# Shaping a nanobody against an AIG2-like protein

The target is a gamma-glutamylcyclotransferase AIG2-like domain-containing protein.

Target sequence: MFAIVYGTLKQGHSNNGILKNSKFVVGGVVRGFKLYYAGFPVAAPSEGDCIKVEVWDIGNPENDKTATETLQRLDWLEGYREDAPDGSMYLRKPVTVFTDDGGRVEGQMYVGNSRSWRDFKAMREMGKDETGIYQWP

Starting nanobody, numbered sequentially rather than by an antibody scheme: EVQLVESGGGLVQPGGSLRLSCAASDYTFSDLDMGWYRQAPGKGREFVAAIFTDGLIAYADSVKGRFTISRDNSKNTVYLQMNSLRAEDTAVYYCAANDPLKGSKDYWGQGTQVTVSS

Predicted starting complex, target first:
């Protein structure tokens, strides 16, 4: 399973230690999203926009206890409840990453749950890099 | 069944400090990941800090450097030391617990109000 991270879970960031038993694979971009700032990054759907991400291999949560623990800690950090997704802060969703080496991979990314947030447009938008891609510094 | 009881909330001036406590009712406390969330009026519940069973700590970027989470397993208690408080820290603060090996069953306290106002 690939975890797709764009914020505090990135290498060198405050929460990367949750991925301590996982392996960085490659950087890339996810299309159709932008980033908002709410004291932390919130990815939201936005046609024509892109966010910069990292791809992490967490192992197989279905049959590896370490991978199960990593996924559960990620879900808890993001406030995702698989059994009650409508009440979650973030939703864990399948996304396609266009990788920096020219390939593509499928992974899971945490995106803002529109049902848990009143209005994304009232939040501060993150800045783009010189290529027009949203990034958490 | 784990029950969580928060305390230590109150009214404080900007730049001030508060220490939140969360007492757990179950002596399996050392098997639980512990954390704090907060919810301001009209906003979703947001992650603040977590302390995991293996000693790993996580913070929201908005509180990093100002807030410190710690735990005392002998007292079944998790703490949140909040320094350099700002108006935007005003929220109900919830203690949360999760057993990382027994699925996604979460335990929540009823919350304690923190108000930062001059």
């Amino acid at each position: 399973m690939f975890a797709i991270v764009y914020g505090t879970l990135k290498q060198g960031h405050s929460n990367n230690g949750i991925l301590k038993n996982s392996k960085f694979v490659v950087g890339g971009v996810v299309r159709g999203f932008k980033l908002y700032y709410a004291g932390f990054p919130v990815a939201a759907p936005s046609e024509g926009d892109c966010i910069k991400v990292e791809v992490w291999d967490i192992g197989n949560p279905e049959n590896d206890k370490t991978a199960t623990e990593t996924l559960q800690r990620l879900d808890w950090l993001e406030g995702y409840r698989e059994d009650a997704p409508d009440g979650s802060m973030y939703l864990r969703k399948p996304v396609t990453v266009f990788t920096d080496d020219g390939g593509r991979v499928e992974g899971q990314m945490y995106v803002g749950n529109s049902r848990s947030w009143r209005d994304f447009k009232a939040m501060r938008e993150m800045g783009k890099d010189e290529t027009g891609i949203y990034q958490w510094p | 069944e784990v029950q969580l009881v928060e305390s230590g909330g109150g009214l404080v001036q900007p730049g001030g400090s508060l220490r939140l406590s969360c007492a757990a009712s179950d002596y399996t406390f050392s098997d639980l990941d512990m954390g704090w969330y907060r919810q301001a009026p009209g906003k979703g519940r947001e992650f603040v800090a977590a302390i995991f069973t293996d000693g790993l700590i996580a913070y929201a970027d908005s509180v990093k450097g100002r807030f410190t989470i710690s735990r005392d397993n002998s007292k079944n208690t998790v703490y949140l030391q909040m320094n350099s408080l700002r108006a935007e820290d005003t929220a109900v603060y919830y203690c949360a617990a999760n057993d990382p090996l027994k699925g996604s069953k979460d335990y929540w306290g009823q919350g304690t109000q923190v108000t930062v106002s001059s």

Every structure and binding outcome here comes from prediction, and none has been measured.

## The CDRs along the target's R73 and W76 helix

The first step changes the binder in two places, D54→W and A96→K. D54, in CDR2, forms salt bridges with target K20 and R73, while A96, in CDR3, rests against target W76.

The calculation strongly disfavors the pair, so the starting sequence remains the working design. The variant cannot be placed reliably, leaving no new contacts to read. Losing an acid between two basic residues could be costly, as could forcing a long, charged lysine against the tryptophan.

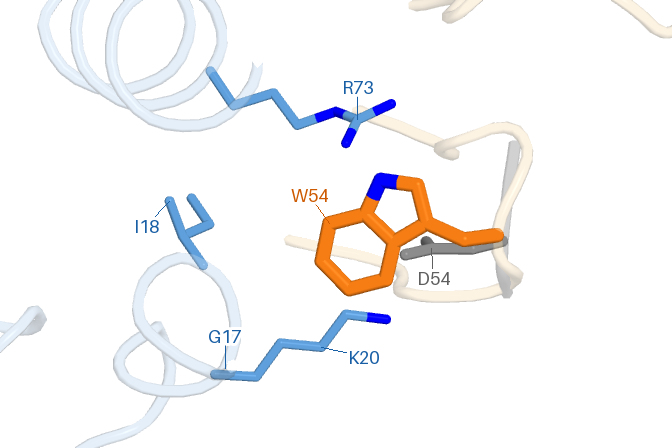
Binder D54→W near target G17, I18, K20 and R73, with the old side chain gray, the new one orange and target residues blue. Each close-up shows one of several predicted models, with close polar atoms joined by dashes; a bond that most other predictions lack is treated as absent in the text.

Next come M34→I in CDR1, and N98→L and S104→G in CDR3. Binder N98 lies against target W76, which M34 only grazes, and S104 brushes target Q72, R81 and D83.

The variant ranks about level with the working design and is set aside. L98 reaches target Q72 as well as W76, while I34 and G104 make only marginal contact. An added contact need not improve a design as a whole.

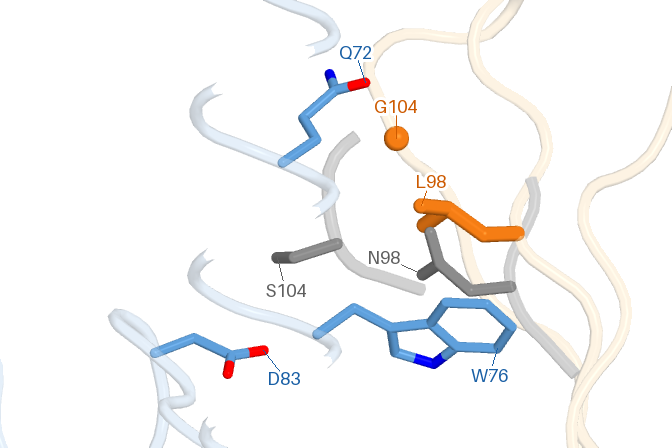
Binder N98→L and S104→G with target Q72, W76 and D83.

P100→H replaces a CDR3 proline that sits against target E69. Predicted binding is essentially unchanged, and the proline stays. The histidine touches both E69 and Q72 of the target, which suggests that there is room for a larger polar side chain but little reward for it alone.

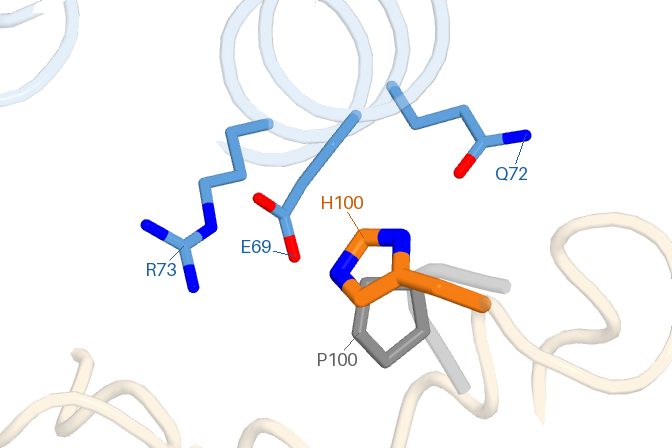
Binder P100→H beside target E69, Q72 and R73.

The following step combines P100→H with D54→E and D106→E. Binder P100 touches target E69, D54 pairs with target K20 and R73, and D106, in CDR3, pairs with target R81.

This combination ranks better and becomes the working design. Both glutamates keep their salt bridges. E54 also lies along target K20, E106 hydrogen-bonds to target W76, and H100 hydrogen-bonds to target Q72, although binder D61 loses its hydrogen bond to target S14. Glutamate offers aspartate's charge with more reach. Since histidine alone was neutral, the longer acids probably contribute, but their shares cannot be separated.

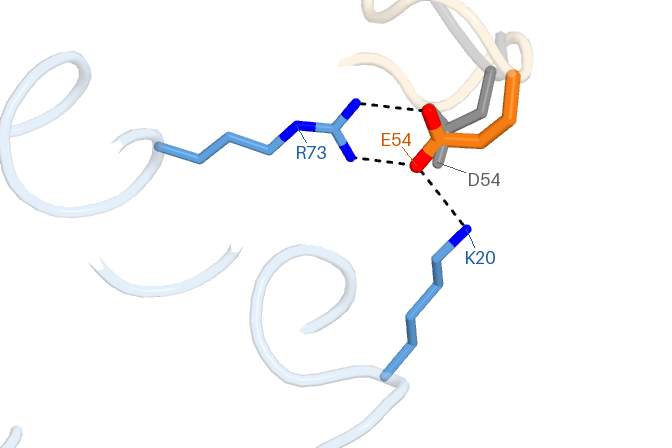
Binder D54→E with target K20 and R73.

## Contacts from CDR2 and CDR3

I57→L alters a CDR2 residue that only skims target S14. The calculation has no real preference, so isoleucine is retained. L57 makes no lasting target contact, as might be expected of a peripheral position. Elsewhere, binder R45 approaches the like-charged target R81, and binder E106 loses its salt bridge to that arginine, with no evident net cost.

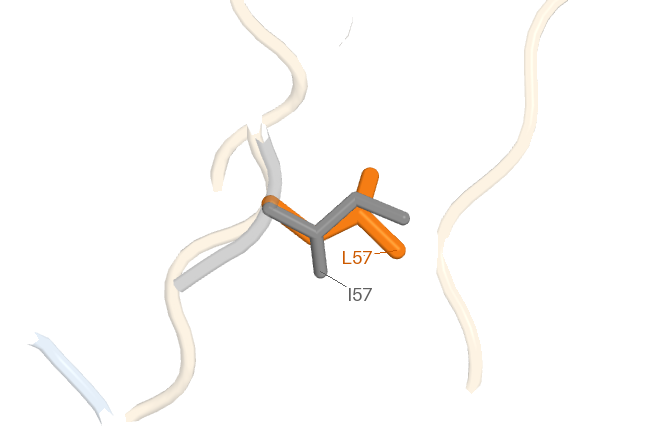
Binder I57→L, with no target residue near enough to draw.

N98→L and S104→G now return without the change at position 34. In the working design, N98 contacts target W76 and S104 contacts target Q72.

The pair is predicted to boost binding, and both changes are carried forward. L98 spans target Q72, R73 and W76, while G104 hardly reaches Q72. Binder E106 settles against target W76 but loses its salt bridge, binder Y37 loses a hydrogen bond to W76, and binder D61 regains its bond to target S14. Leucine plausibly suits the nonpolar surface formed by the tryptophan ring and the neighboring side-chain stems. The earlier tie could reflect either M34→I or the different background.

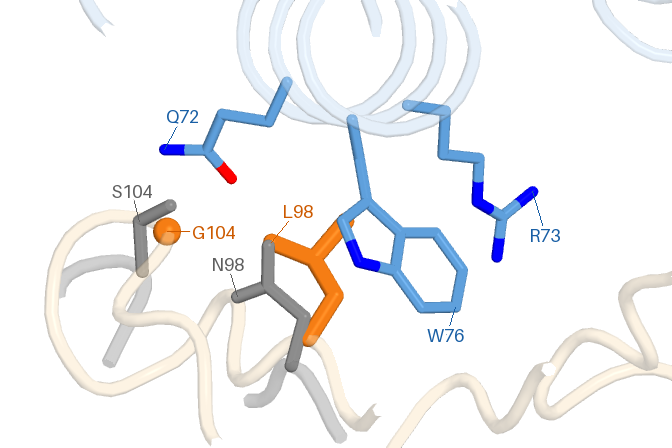
Binder N98→L and S104→G with target Q72, R73 and W76.

L101→D puts an acid at a CDR3 position with no consistent target contact. It ranks much the same and is not kept. D101 makes glancing contact with target K65, probably too little for the opposite charges to matter.

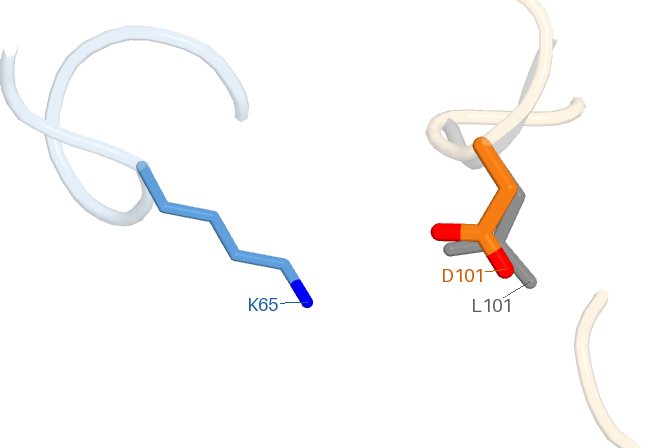
Binder L101→D near target K65.

## Around target W76 and N15

This step pairs G35→I with H100→Q. Binder G35, in CDR1, lies at the edge of contact with target W76. H100 rests on target E69 and R73 and hydrogen-bonds to target Q72.

The variant ranks far worse and is dropped. I35 presses against target W76, but binder D33, A50 and F52 all lose their packing there. Of the histidine's partners, Q100 keeps only E69. A branched side chain may crowd the space that glycine leaves for the tryptophan, though the lost histidine contacts could also matter.

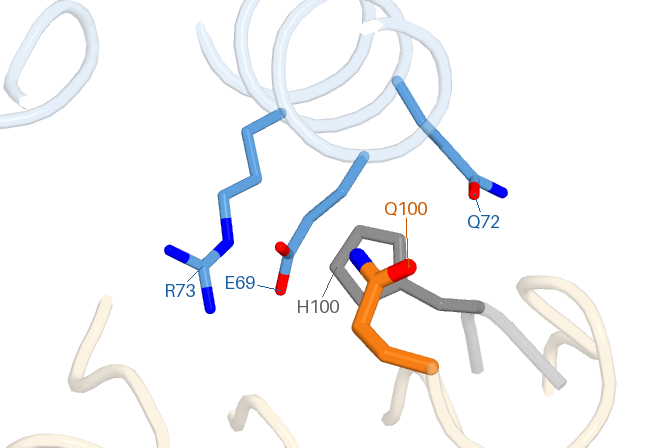
Binder H100→Q beside target E69, Q72 and R73.

In CDR2, I57→T and Y59→Q are tried together. I57 has no stable target partner, and Y59 makes a backbone hydrogen bond to target N15.

The calculation favors the pair, which joins the working design. The local contacts do not explain why: T57 still lacks a partner, and Q59 keeps the same bond. Nearby, binder D61 exchanges its bond to target S14 for hydrogen bonds to target Y37 and the backbone of target G39, plus contact with target W136. The benefit may therefore be indirect.

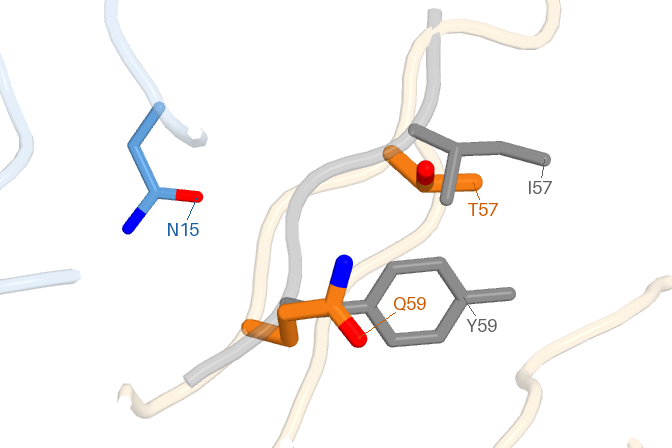
Binder Y59→Q and I57→T with target N15.

The next changes are G35→A, A50→G and L98→E. All three binder positions border target W76: G35 grazes it, A50 lies against it, and L98 covers it along with target Q72 and R73.

Together they are predicted to diminish binding sharply, and none is kept. A35 touches the tryptophan, but G50 loses steady contact with the target and E98 retains only W76. Removing one nonpolar contact and putting a charge in place of another probably makes a poorer pocket for the ring, although no single change is isolated.

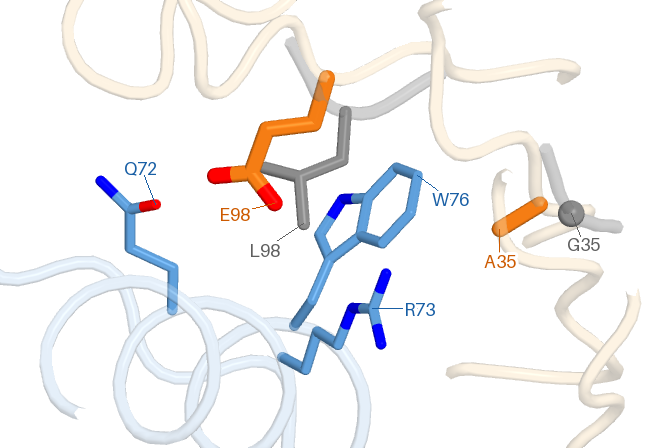
Binder L98→E and G35→A with target Q72, R73 and W76.

## Target R73 and the patch at I18 and L77

D33→E and E54→Y alter two binder acids that form salt bridges with target R73. D33, in CDR1, also touches target W76, and E54 also pairs with target K20.

This variant is heavily disfavored, so the working design stands. No dependable binding arrangement emerges. As in the first step, an aromatic residue replaces the acid at position 54, suggesting that charge or size matters there. Lengthening D33 may also disturb its fit.

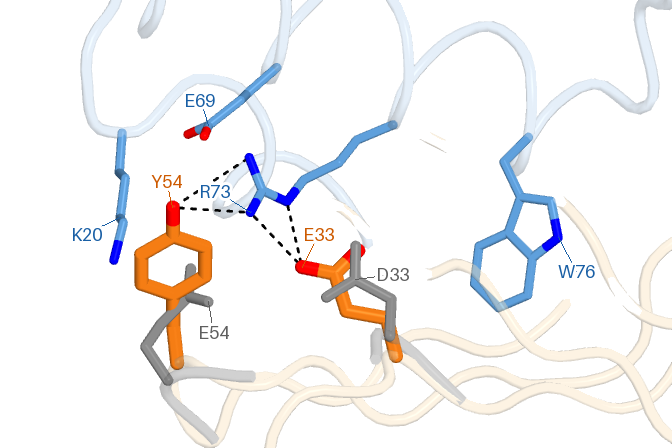
Binder E54→Y and D33→E with target K20, E69, R73 and W76.

F52→M is a single change in CDR2, where the phenylalanine contacts target I18, R73 and W76.

Methionine ranks better and is adopted. It keeps target R73 and W76 and trades I18 for L77 as the nanobody shifts on the target. Binder M34 gains a backbone hydrogen bond to target W76. In the framework, binder Y37 moves from target W76 to R81, and binder F47 from target L77 to G79. A flexible hydrophobic chain may allow a seating that the rigid ring prevents.

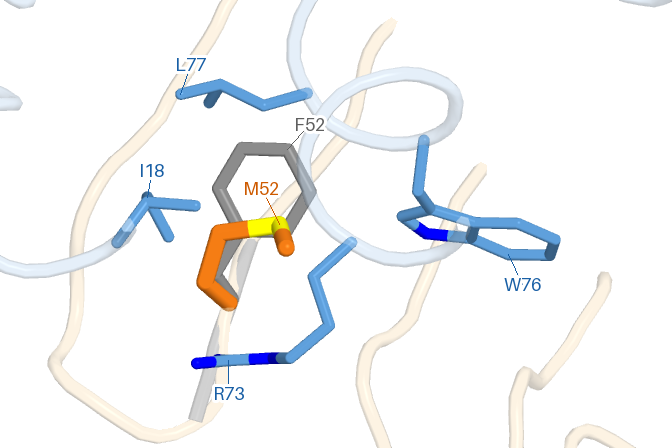
Binder F52→M with target I18, R73, W76 and L77, the old binder overlaid on the new pose.

A58→L and K105→Y follow. Binder A58, in CDR2, sits against target L77, whereas K105, in CDR3, has no regular contact.

The pair is disfavored by the calculation and left behind. L58 contacts target N15, G17 and I18 instead of L77, and Y105 finds no steady partner. The binder shifts, losing the M34 backbone bond and returning its Y37 and F47 to their earlier partners. The bulkier leucine may be pushing it out of the seating gained with methionine.

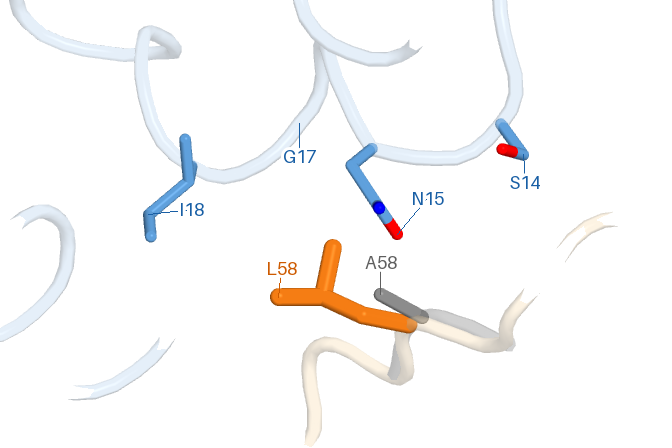
Binder A58→L with target S14, N15, G17 and I18, the old binder overlaid on the new pose.

Another step combines D33→F, E54→D and L56→I. Binder D33 and E54 both pair with target R73, D33 also touches target W76, and L56 lies against target N15 and I18.

Predicted binding falls steeply, and the changes are discarded. The variant's position on the target is too uncertain to assign contacts. Aspartate at 54 was tolerated in the starting design, so suspicion falls more on replacing D33 with a bulky, uncharged ring, though the other changes may contribute.

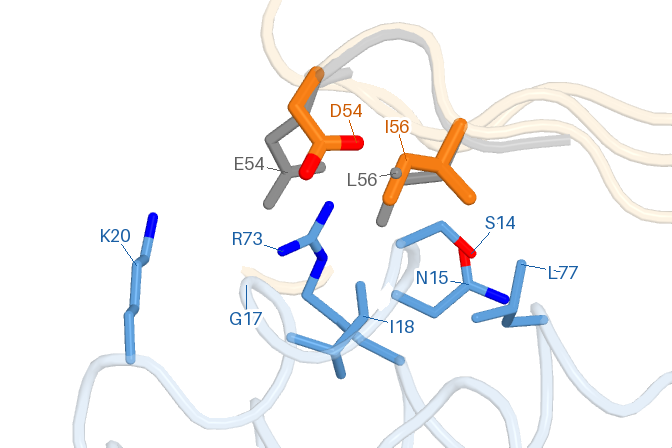
Binder L56→I and E54→D near target N15, I18, K20 and R73, with the variant overlaid on the earlier design's pose.

## The pocket for target W76 and its rim

G35→A, M52→L and A96→L all concern neighbors of target W76. Binder G35 just brushes it, A96 rests on it, and M52 contacts it together with target R73 and L77.

The set ranks much worse and is not adopted. All three new side chains touch the tryptophan, but L52 exchanges target R73 for I18. Binder L98 also loses R73, and binder W108 loses target R81. Extra bulk around the ring may hold the surrounding surfaces apart.

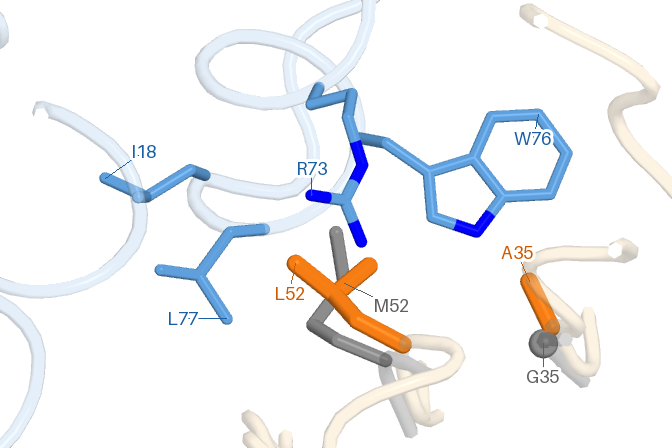
Binder M52→L and G35→A with target I18, R73, W76 and L77.

Within CDR3, A97→I, L98→V and L101→I are made together. L98 lies across target Q72, R73 and W76, while A97 and L101 make faint contact with target W76 and E69, respectively.

The calculation strongly disfavors them, leaving the working design as it is. No trustworthy complex is available to explain the result. Valine may be too short to replace leucine, or three beta-branched residues may distort the loop.

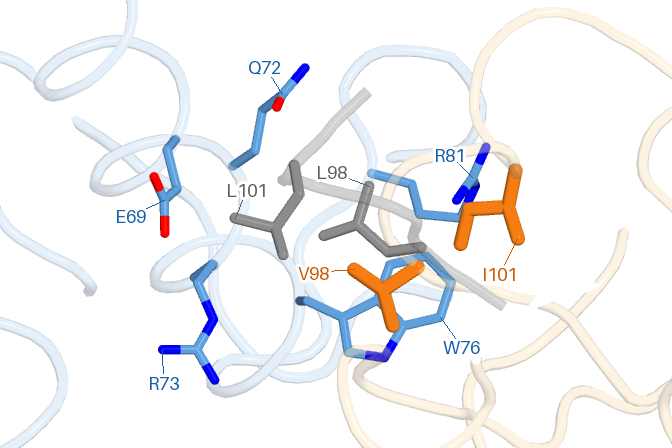
Binder L98→V and L101→I near target E69, Q72, R73, W76 and R81, with the variant overlaid on the earlier design's pose.

M52→F and Q59→Y restore two starting residues, accompanied by A58→L. Binder M52 contacts target R73, W76 and L77, A58 also touches L77, and Q59 skims target M89.

This combination ranks far worse and is rejected. F52 contacts target I18 and R73, L58 contacts target N15 and I18, and Y59 only grazes target S14 and N15. The binder shifts, losing the M34 backbone bond and its framework contacts from Y37 to target R81 and F47 to target G79. Both variants containing L58 lose these contacts, which supports a small residue there without proving the need for one.

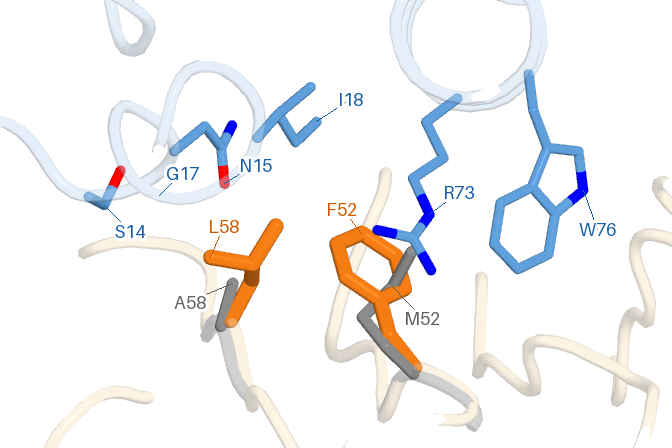
Binder M52→F and A58→L near target N15, I18, R73 and W76, the old binder overlaid on the new pose.

## The interface as a whole

The best design carries F52→M, D54→E, I57→T, Y59→Q, N98→L, P100→H, S104→G and D106→E. It ranks far better than the start, and its interface is predicted with confidence.

Final sequence: EVQLVESGGGLVQPGGSLRLSCAASDYTFSDLDMGWYRQAPGKGREFVAAIMTEGLTAQADSVKGRFTISRDNSKNTVYLQMNSLRAEDTAVYYCAALDHLKGGKEYWGQGTQVTVSS

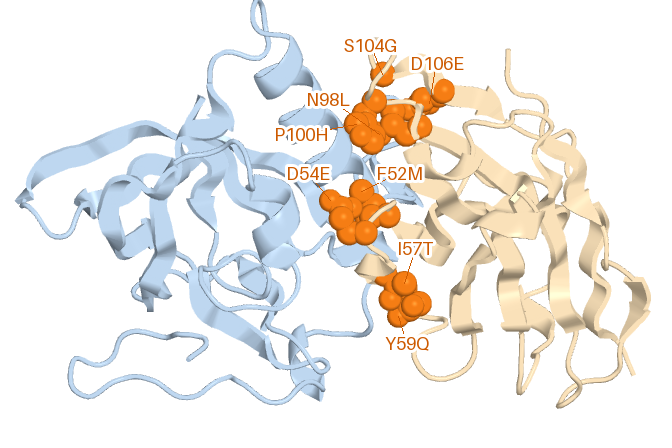
The whole final complex, with the target pale blue, the binder pale orange and side chains that differ from the start as orange spheres.

The predictions favor a binder that encloses target W76 and offers acids to target R73. Binder D33, M52, A96, L98 and E106 surround the tryptophan, with a backbone hydrogen bond from M34. D33 and E54 form salt bridges to the arginine, and binder T53 adds a hydrogen bond. Flexible methionine at 52 is the only gain traced to a single change; leucine at 98 and the longer acids at 54 and 106 are favored as parts of combinations.

Around this center, the preferred model places nonpolar binder L56 against target N15 and I18, small A58 against target L77, and H100 against target E69 and R73. Target R81 meets binder E106 and the aromatic Y37 and W108. The framework extends the interface through F47 on target G79 and M89, and acidic D61 on target W117 and R118.

The predictions argue against aromatic replacements for the binder's acids at 33 and 54, larger side chains at 35, 58 and 96, and glutamate or valine at 98. Each of these was tried only alongside other changes, so each is a likely hazard rather than an established cause.